The binder covers a mostly helical patch on an acyl-CoA thioesterase from Roseobacteraceae. One part of the patch is a helix that displays small nonpolar side chains among longer polar ones, and the other is a helix end that runs into an acidic loop. Every structure here is computed, and every effect on binding is a prediction rather than a measurement.

The target sequence is: MDLPYHKPLTQQHLRGFGIEEPWPFGIGGRVMFSELDPLNHVNNRSYLAWFENVRIAYFADYGLDDTQGPNPRWVLRATSVDYRKELKLHTDYVVTARTTRLGRTSFTMDHAVWSAGGLATFATATIVAVAADGSGAEPLTEATRQVLIARDGAGTV

The starting binder, a 65-residue minibinder, is: NQFKSKRKFSSPENQKRYEELADELERTFKEFTRKAYSGEGVSREETRAFVRKMDELFKEQKALP

This is the structural model for those sequences.
Amino acid sequence: MDLPYHKPLTQQHLRGFGIEEPWPFGIGGRVMFSELDPLNHVNNRSYLAWFENVRIAYFADYGLDDTQGPNPRWVLRATSVDYRKELKLHTDYVVTARTTRLGRTSFTMDHAVWSAGGLATFATATIVAVAADGSGAEPLTEATRQVLIARDGAGTV
Amino acid sequence: NQFKSKRKFSSPENQKRYEELADELERTFKEFTRKAYSGEGVSREETRAFVRKMDELFKEQKALP
Repeated sequence: MDLPYHKPLTQQHLRGFGIEEPWPFGIGGRVMFSELDPLNHVNNRSYLAWFENVRIAYFADYGLDDTQGPNPRWVLRATSVDYRKELKLHTDYVVTARTTRLGRTSFTMDHAVWSAGGLATFATATIVAVAADGSGAEPLTEATRQVLIARDGAGTV
Repeated sequence: NQFKSKRKFSSPENQKRYEELADELERTFKEFTRKAYSGEGVSREETRAFVRKMDELFKEQKALP
């Protein structure tokens, strides 16, 4: 199956790439030269850019960036990354995202990077809703909570 | 119904509307969730419509006196 790049993958593409439930969302890509370190593997910092990009696509796909109403700023507060396997130039990869836990003003996401050899990198991210006027953290709206529960099963694991 | 809670209302009409909104919230959530977990899944447009509808219903429900 040909892997689409830089757009949300279907469930069929995710499963066909060996990514099992409960991962609901992912974006495909191919390692570019500019992403390598001097040892010809993907630089650790490049994974952070991939995680940021998957979150942007995720927010758009989940309606969390809807310009029809006031949305908070989604701010990364904390992240951890577990680099398990190195990736090389021209390797196809998928970056996945799933919200696992809802807080009052924040939620926790899992990210993963997958290649043909399976899981390459695992990460977590804490995302905080910050009021658009800059007044500080604000509660997640009920609509936000419900879409994260509905699509990702947030708070159920 | 997870969208109902005990509270007092300024009128029987407002109580009825509150309960109607809670029922619509539950139907909307269940229909979307069922499709999201189906083999077909949900599209970006279906998800955005879901978020907008849920937000509208919650806002109306919260505003009832």

The binder presents two helices. Phe29, Phe32 and Thr33 on the first, with Phe50, Val51, Met54 and Phe58 on the second, cover the target helix from Glu142 to Arg151. The binder's Arg44, Arg48 and Arg52 face the target stretch from Ala60 to Asp66, and its Thr47 lies between the two regions. Each round mutates the best design so far, called the parent, and is compared with it.

Round 1 makes Gln15Arg, and the predicted effect is neutral. Neither the glutamine nor the arginine at this position in the first helix keeps steady contact with the target, so the added charge has no evident partner there. The starting design remains the parent.

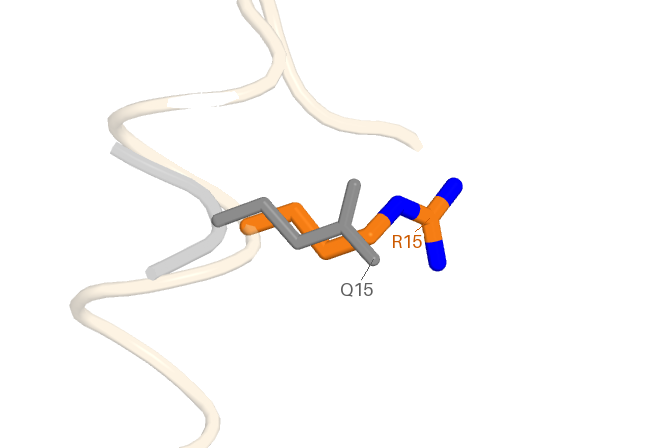
Gln15Arg, with no target residue close enough to draw; close-ups show the old side chain in gray, the new one in orange and target residues in blue. Only one of the repeated predictions is pictured each time, with dashes for its possible hydrogen bonds; a bond that most other predictions lack is treated as absent in the text.

Round 2 tries Phe58Ile, and the modelled interface deteriorates sharply. The phenylalanine, late in the second helix, lies across the target's Glu142, Ala143 and Gln146, whereas isoleucine reaches only Glu142. Being hydrophobic is apparently not enough here, and the loss of reach toward Gln146 may be what matters.

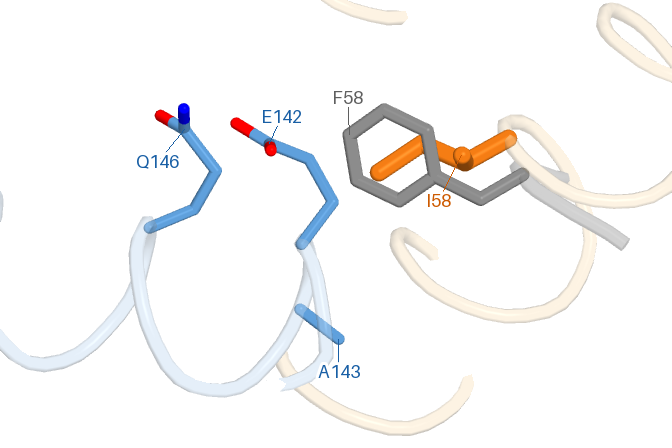
Phe58Ile beside the target's Glu142, Ala143 and Gln146.

With Phe58Leu in round 3, the design is predicted to bind much worse. Leucine branches differently from isoleucine but also keeps only the target's Glu142. The binder's Asp55 now touches Ala143, while its Thr33 leaves Ala150 and its Arg52 loses a salt bridge to Asp66. Such distant changes suggest that the whole binder sits a little differently.

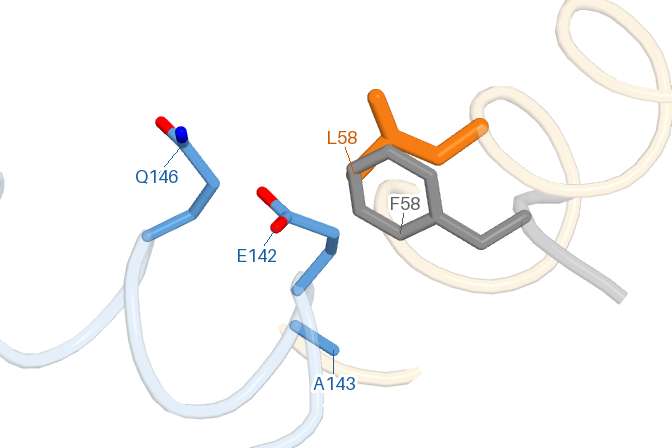
Phe58Leu with Glu142, Ala143 and Gln146 of the target.

Round 4 combines Val51Phe and Phe58Tyr, and the predicted effect is strongly negative. In the parent, Val51 rests against the target's Val147 and Phe58 spans Glu142, Ala143 and Gln146. The variant cannot be placed reliably, so its contacts are unknown. The bulky ring at 51, the new hydroxyl at 58 or both could be responsible.

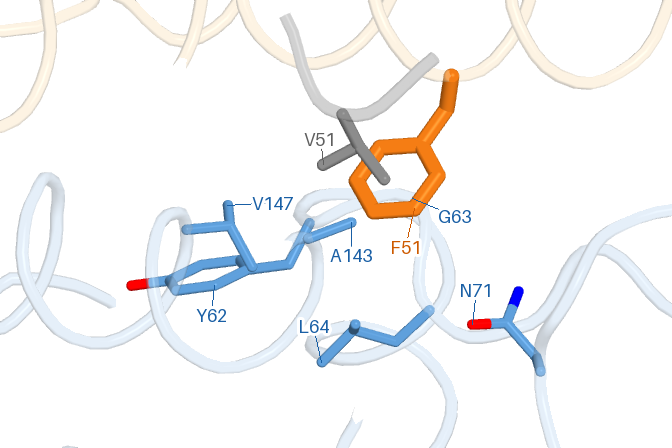
Val51Phe among target residues including Tyr62, Gly63, Ala143 and Val147.

Phe29Asp, in round 5, is expected to give a far weaker binder. The ring on the first helix covers the target's Gln146, Ile149 and Ala150, while aspartate only grazes Gln146. A short, charged side chain probably leaves this nonpolar surface exposed. A new hydrogen bond from the binder's Asp55 to the backbone of the target's Gln68 does not compensate.

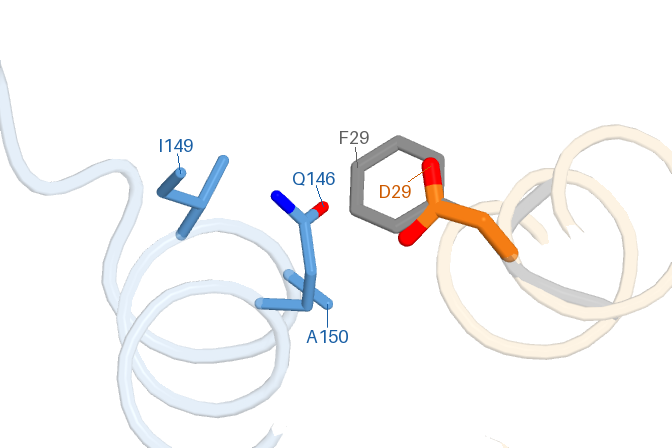
Phe29Asp next to the target's Gln146, Ile149 and Ala150.

Round 6 introduces Val51Tyr, and the modelled interface deteriorates greatly. The compact valine meets the target's Val147, but with tyrosine no dependable binding arrangement emerges. This single mutation suggests that the middle of the second helix lies too close to the target for an aromatic ring, which would also fit round 4.

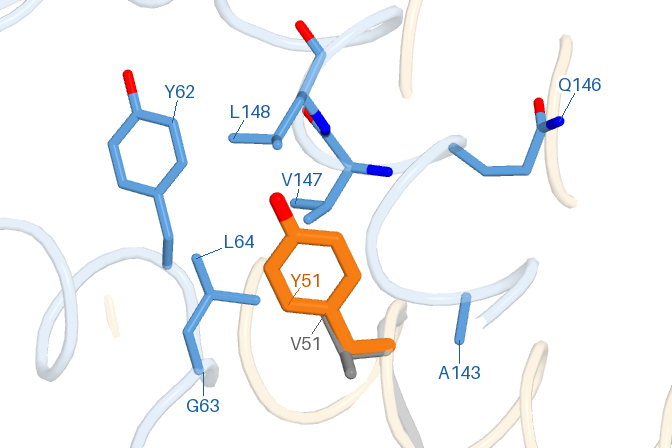
Val51Tyr laid onto the parent's pose, near the target's Tyr62, Gly63, Ala143 and Val147.

In round 7, Thr47Gln has a large negative predicted effect. The threonine, early in the second helix, nestles against the target's Tyr62 and Arg151 and hydrogen-bonds to the arginine. Glutamine can form hydrogen bonds too, yet the variant's position on the target is uncertain. Its longer side chain may not fit where the short one does.

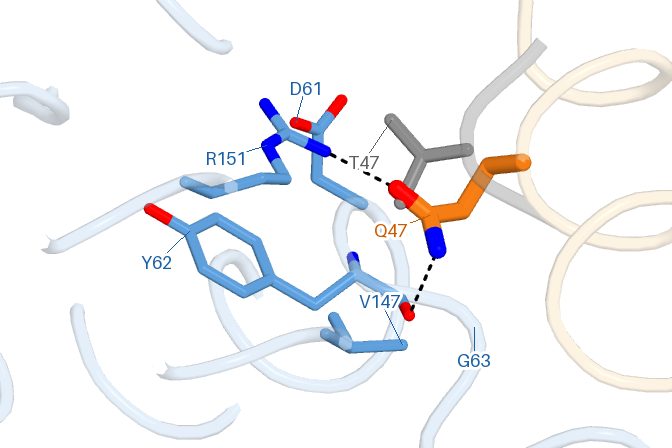
Thr47Gln with the target's Asp61, Tyr62, Gly63, Val147 and Arg151.

Round 8 makes Thr47Ser, and the modelled interface improves. Serine keeps the contact with the target's Tyr62 and the hydrogen bond to Arg151, gives up the snug fit against that arginine, and adds a hydrogen bond to the backbone of Asp61. The binder's Phe32 also gains contact with Val147. Removing a methyl group while keeping the hydroxyl plausibly lets the surfaces settle together. This variant becomes the parent.

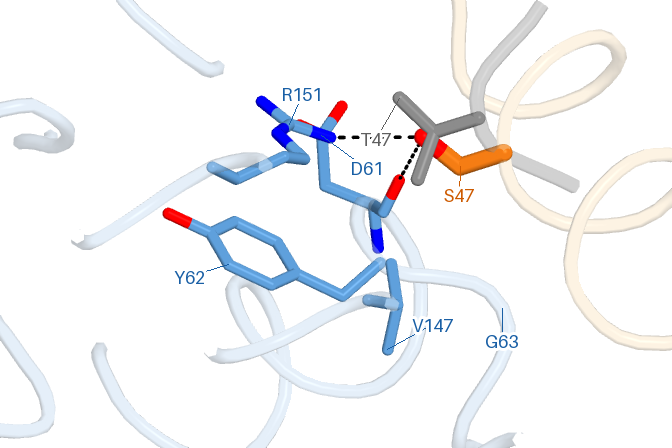
Thr47Ser in the vicinity of the target's Asp61, Tyr62 and Arg151.

Round 9 applies Val51Tyr to the new parent, and the result is predicted to bind far worse. Valine's contact with the target's Val147 again gives way to a complex that cannot be modelled with confidence. The smaller residue at 47, one helical turn away, does not seem to make room for the ring.

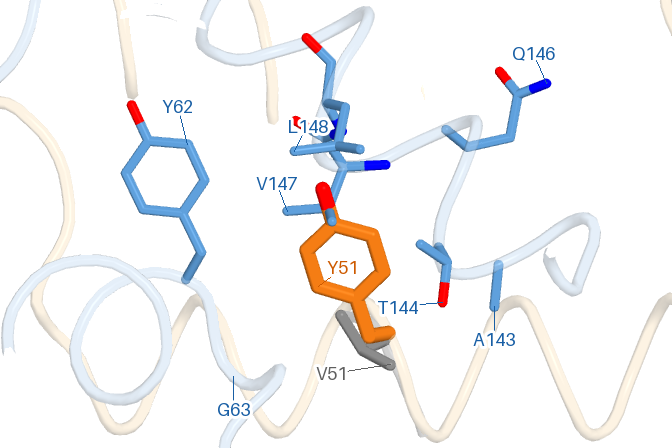
Val51Tyr overlaid on the parent's pose, with the target's Tyr62, Gly63, Thr144 and Val147 nearby.

For Ser47Tyr in round 10, the predicted effect is strongly negative. Serine touches the target's Tyr62 and hydrogen-bonds to Arg151 and the Asp61 backbone, whereas the tyrosine variant finds no convincing placement. Tyrosine has a hydroxyl too, but at the far end of a ring. Together with glutamine, it points to a tight size limit here.

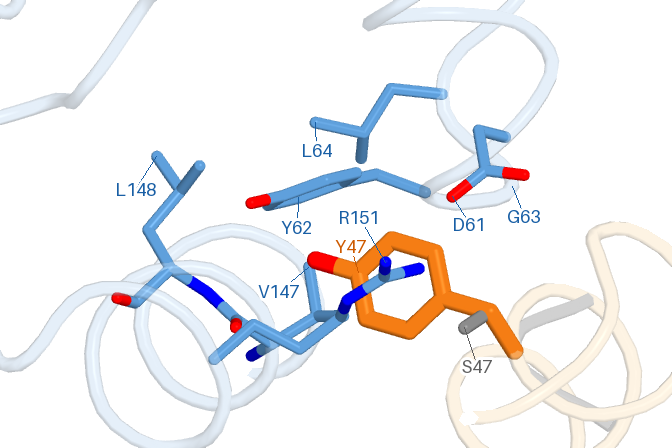
Ser47Tyr laid onto the parent's pose beside the target's Asp61, Tyr62 and Arg151.

Round 11 pairs Val42Asn with Met54Asp, and the design is expected to be a much weaker binder. Val42, in the loop between the helices, leans on the target's Arg151, and Met54 covers Ala143 and Gln146. Both nonpolar side chains become polar, and the way the variant docks is unresolved. Burying aspartate near the target's Glu142 could be costly, but the two mutations cannot be separated.

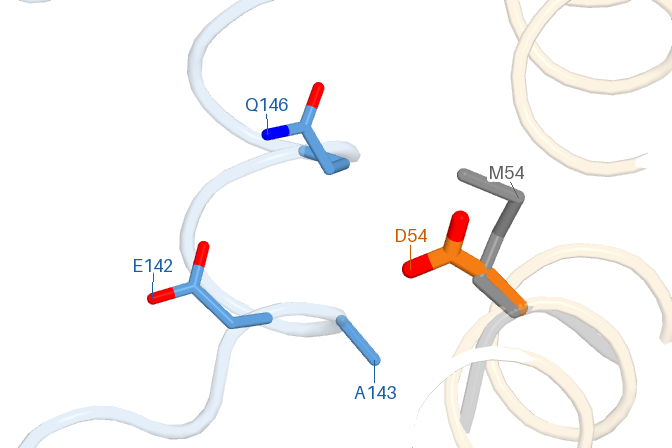
Met54Asp superimposed on the parent's pose, with the target's Glu142, Ala143 and Gln146.

With Phe32Tyr and Phe50Met in round 12, the modelled interface deteriorates severely. The parent's Phe32 contacts the target's Val147, Ala150 and Arg151, and its Phe50 contacts Gln146 and Val147. No trustworthy complex is obtained for the variant. These normally mild substitutions add a hydroxyl to one ring and swap the other for a flexible chain, and either might disturb a close fit.

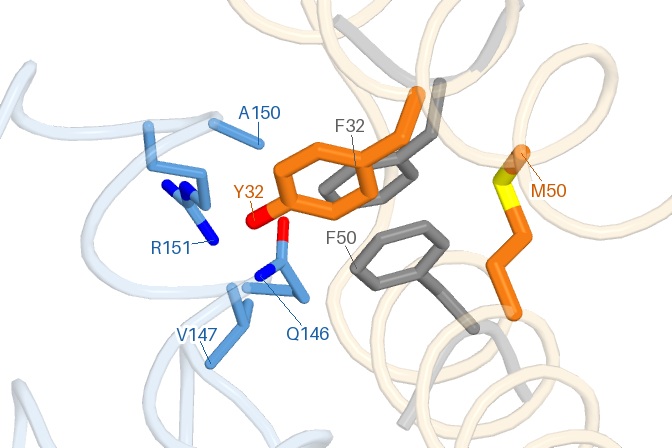
Phe32Tyr and Phe50Met laid onto the parent's pose around the target's Gln146, Val147, Ala150 and Arg151.

Round 13 tries Thr28Ile, which leaves predicted binding about the same. Although position 28 adjoins Phe29 in the first helix, neither threonine nor isoleucine makes lasting contact with the target. The mutation is not kept in this round.

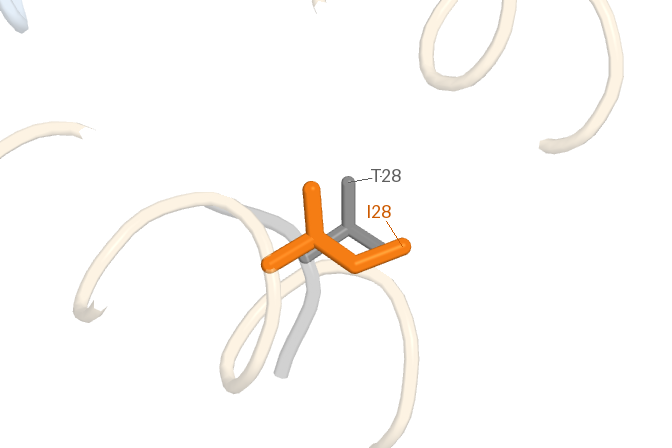
Thr28Ile, with no target residue near enough to be shown.

Arg44Tyr, in round 14, is predicted to bind much worse. In this parent, the arginine at the start of the second helix lies against the target's Ala60 and Asp61 and forms a salt bridge with Asp65. Tyrosine preserves the surface contacts but loses the bridge. The likely cost is the missing positive charge beside an acidic stretch.

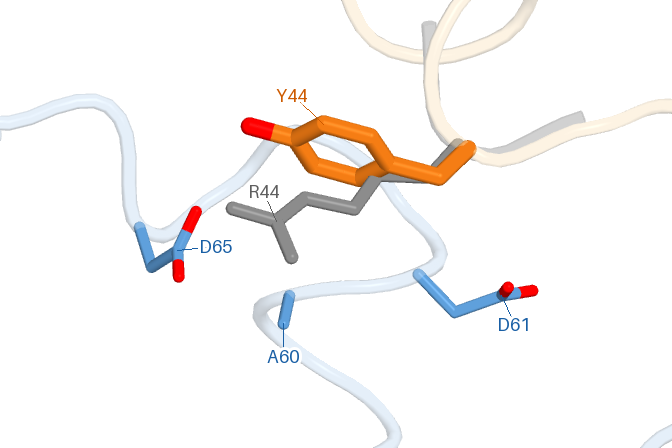
Arg44Tyr facing the target's Ala60, Asp61 and Asp65.

Round 15 makes Phe32Glu, with a large negative effect on predicted binding. The ring's contacts with the target's Val147, Ala150 and Arg151 shrink to a glancing touch on the latter two, and glutamate forms no salt bridge with the arginine. Elsewhere the binder's Ala36, Val51 and Asp55 pick up Arg151, Gly63 and Pro70 respectively, while Thr33 loses Ala150 and Arg44 loses Asp61. Nonpolar coverage seems to matter more here than an opposite charge.

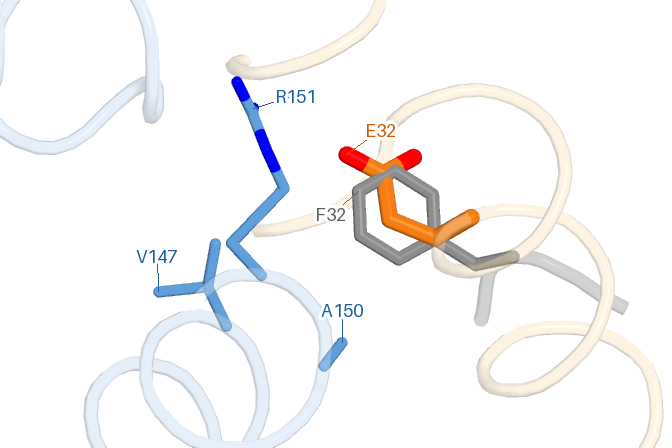
Phe32Glu alongside the target's Val147, Ala150 and Arg151.

In round 16, Arg44Met and Phe50Tyr together are expected to give a far weaker binder. Arg44 engages the target's Ala60, Asp61 and Asp65, and Phe50 lies on Gln146 and Val147, but the variant's contacts cannot be established. Losing the charge fits round 14, although a hydroxyl at the largely nonpolar site around Phe50 may also contribute.

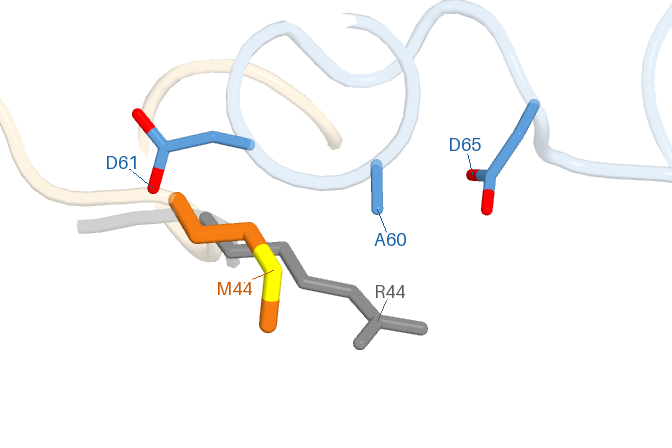
Arg44Met overlaid on the parent's pose near the target's Ala60, Asp61 and Asp65.

Round 17 brings in Gln2Leu and Val51Leu, and the predicted effect is negative. Gln2, near the binder's N-terminus, just brushes the target's Gln146, and its replacement has no steady contact. Leu51 keeps Val147 and extends to Gly63 and Ala143, so wider contact does not guarantee a better design. Mild crowding at 51 would agree with the tyrosine results, though this pair does not isolate it.

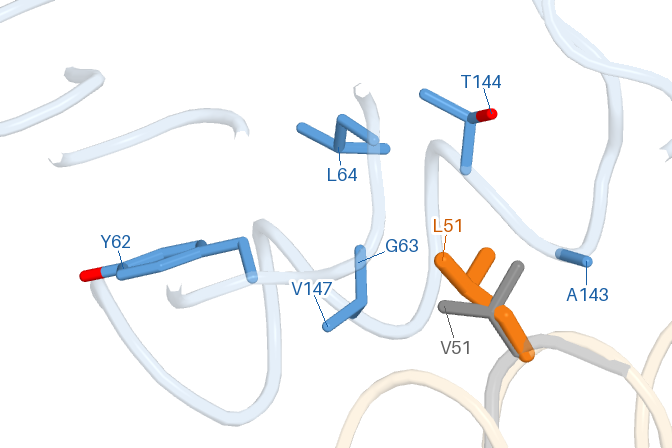
Val51Leu among the target's Tyr62, Gly63, Ala143 and Val147.

Round 18 combines Thr28Ile and Tyr37Arg, and the design is predicted to bind better. Position 28 still has no steady target contact. Tyr37, at the end of the first helix, only skims the target from Ile149 to Gly153 in this parent, whereas arginine hydrogen-bonds to the backbone of Ile149 and Ala150. Carbonyls at a helix's C-terminal end often lack partners and suit a positively charged donor. Since Thr28Ile alone is neutral on the same parent, Arg37 probably supplies the gain. Both mutations are carried forward.

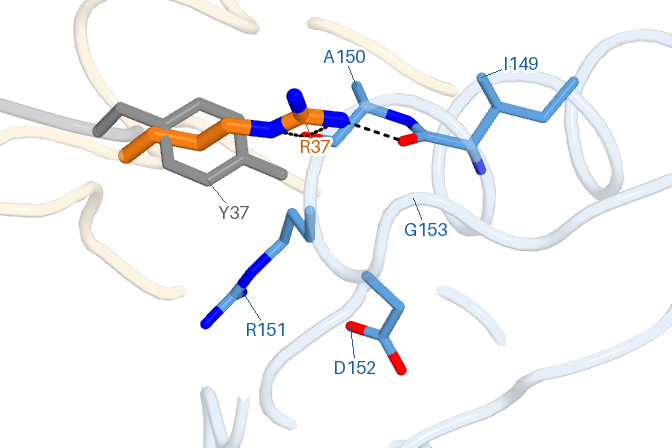
Tyr37Arg beside the target segment from Ile149 to Gly153.

Round 19 makes Phe58Asn, and the modelled interface neither improves nor deteriorates appreciably. Asparagine keeps the target's Glu142, loses Ala143 and replaces the ring's contact with Gln146 by a hydrogen bond, while the binder's Phe3 loses its own contact with Gln146. Isoleucine and leucine, tried on an earlier parent, both let go of Gln146, so engaging it may matter more than having a ring. The parent keeps Phe58.

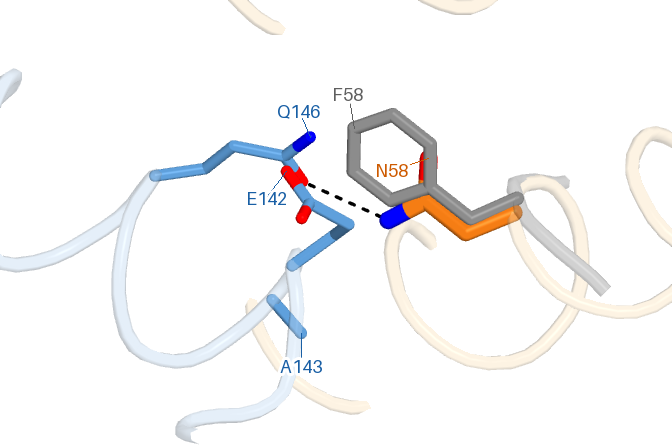
Phe58Asn next to the target's Glu142, Ala143 and Gln146.

The best design overall is that of round 18, carrying Thr28Ile, Tyr37Arg and Thr47Ser. It is predicted to bind far better than the starting design, and its interface is modelled with confidence.

Its sequence is: NQFKSKRKFSSPENQKRYEELADELERIFKEFTRKARSGEGVSREESRAFVRKMDELFKEQKALP

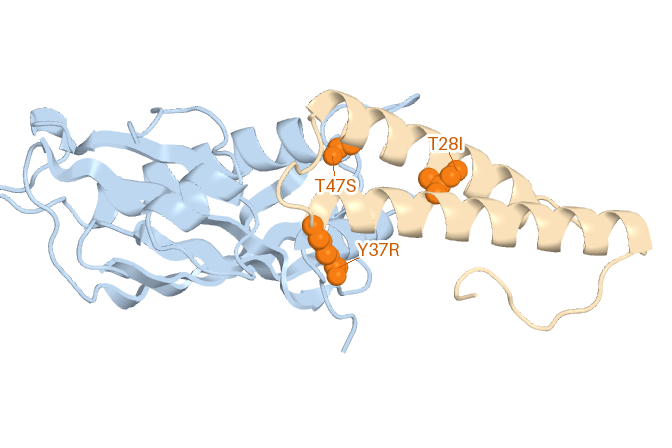
The whole final complex, with the target in pale blue, the binder in pale orange and the side chains that differ from the start as orange spheres.

On this target, the predictions favor nonpolar coverage of the helix face formed by Ala143, Gln146, Val147, Ile149 and Ala150. The binder's Phe29 and Phe32 provide much of it, and an acidic replacement at either is very costly. Phe50, Met54 and Val42 are worth retaining, though they are changed only in paired mutations. Position 58 appears to need a side chain that engages the target's Gln146, as phenylalanine and asparagine do and isoleucine and leucine do not.

Where the binder approaches the target's Tyr62, Val147 and Arg151, the predictions favor small residues: serine at 47 and valine at 51. Glutamine or tyrosine at 47 and aromatic rings at 51 are best avoided.

At the edges, they favor arginine, both at binder position 37 for the backbone at the end of the target helix and at 44 near the acidic stretch. The charge may matter more than any one pairing, since in the final model Arg44 lacks its bridge to the target's Asp65 while Arg48 and Arg52 both bridge to Asp66. Binder positions 15 and 28 make no steady target contact, and the mutations tried there offer no clear predicted gain on their own.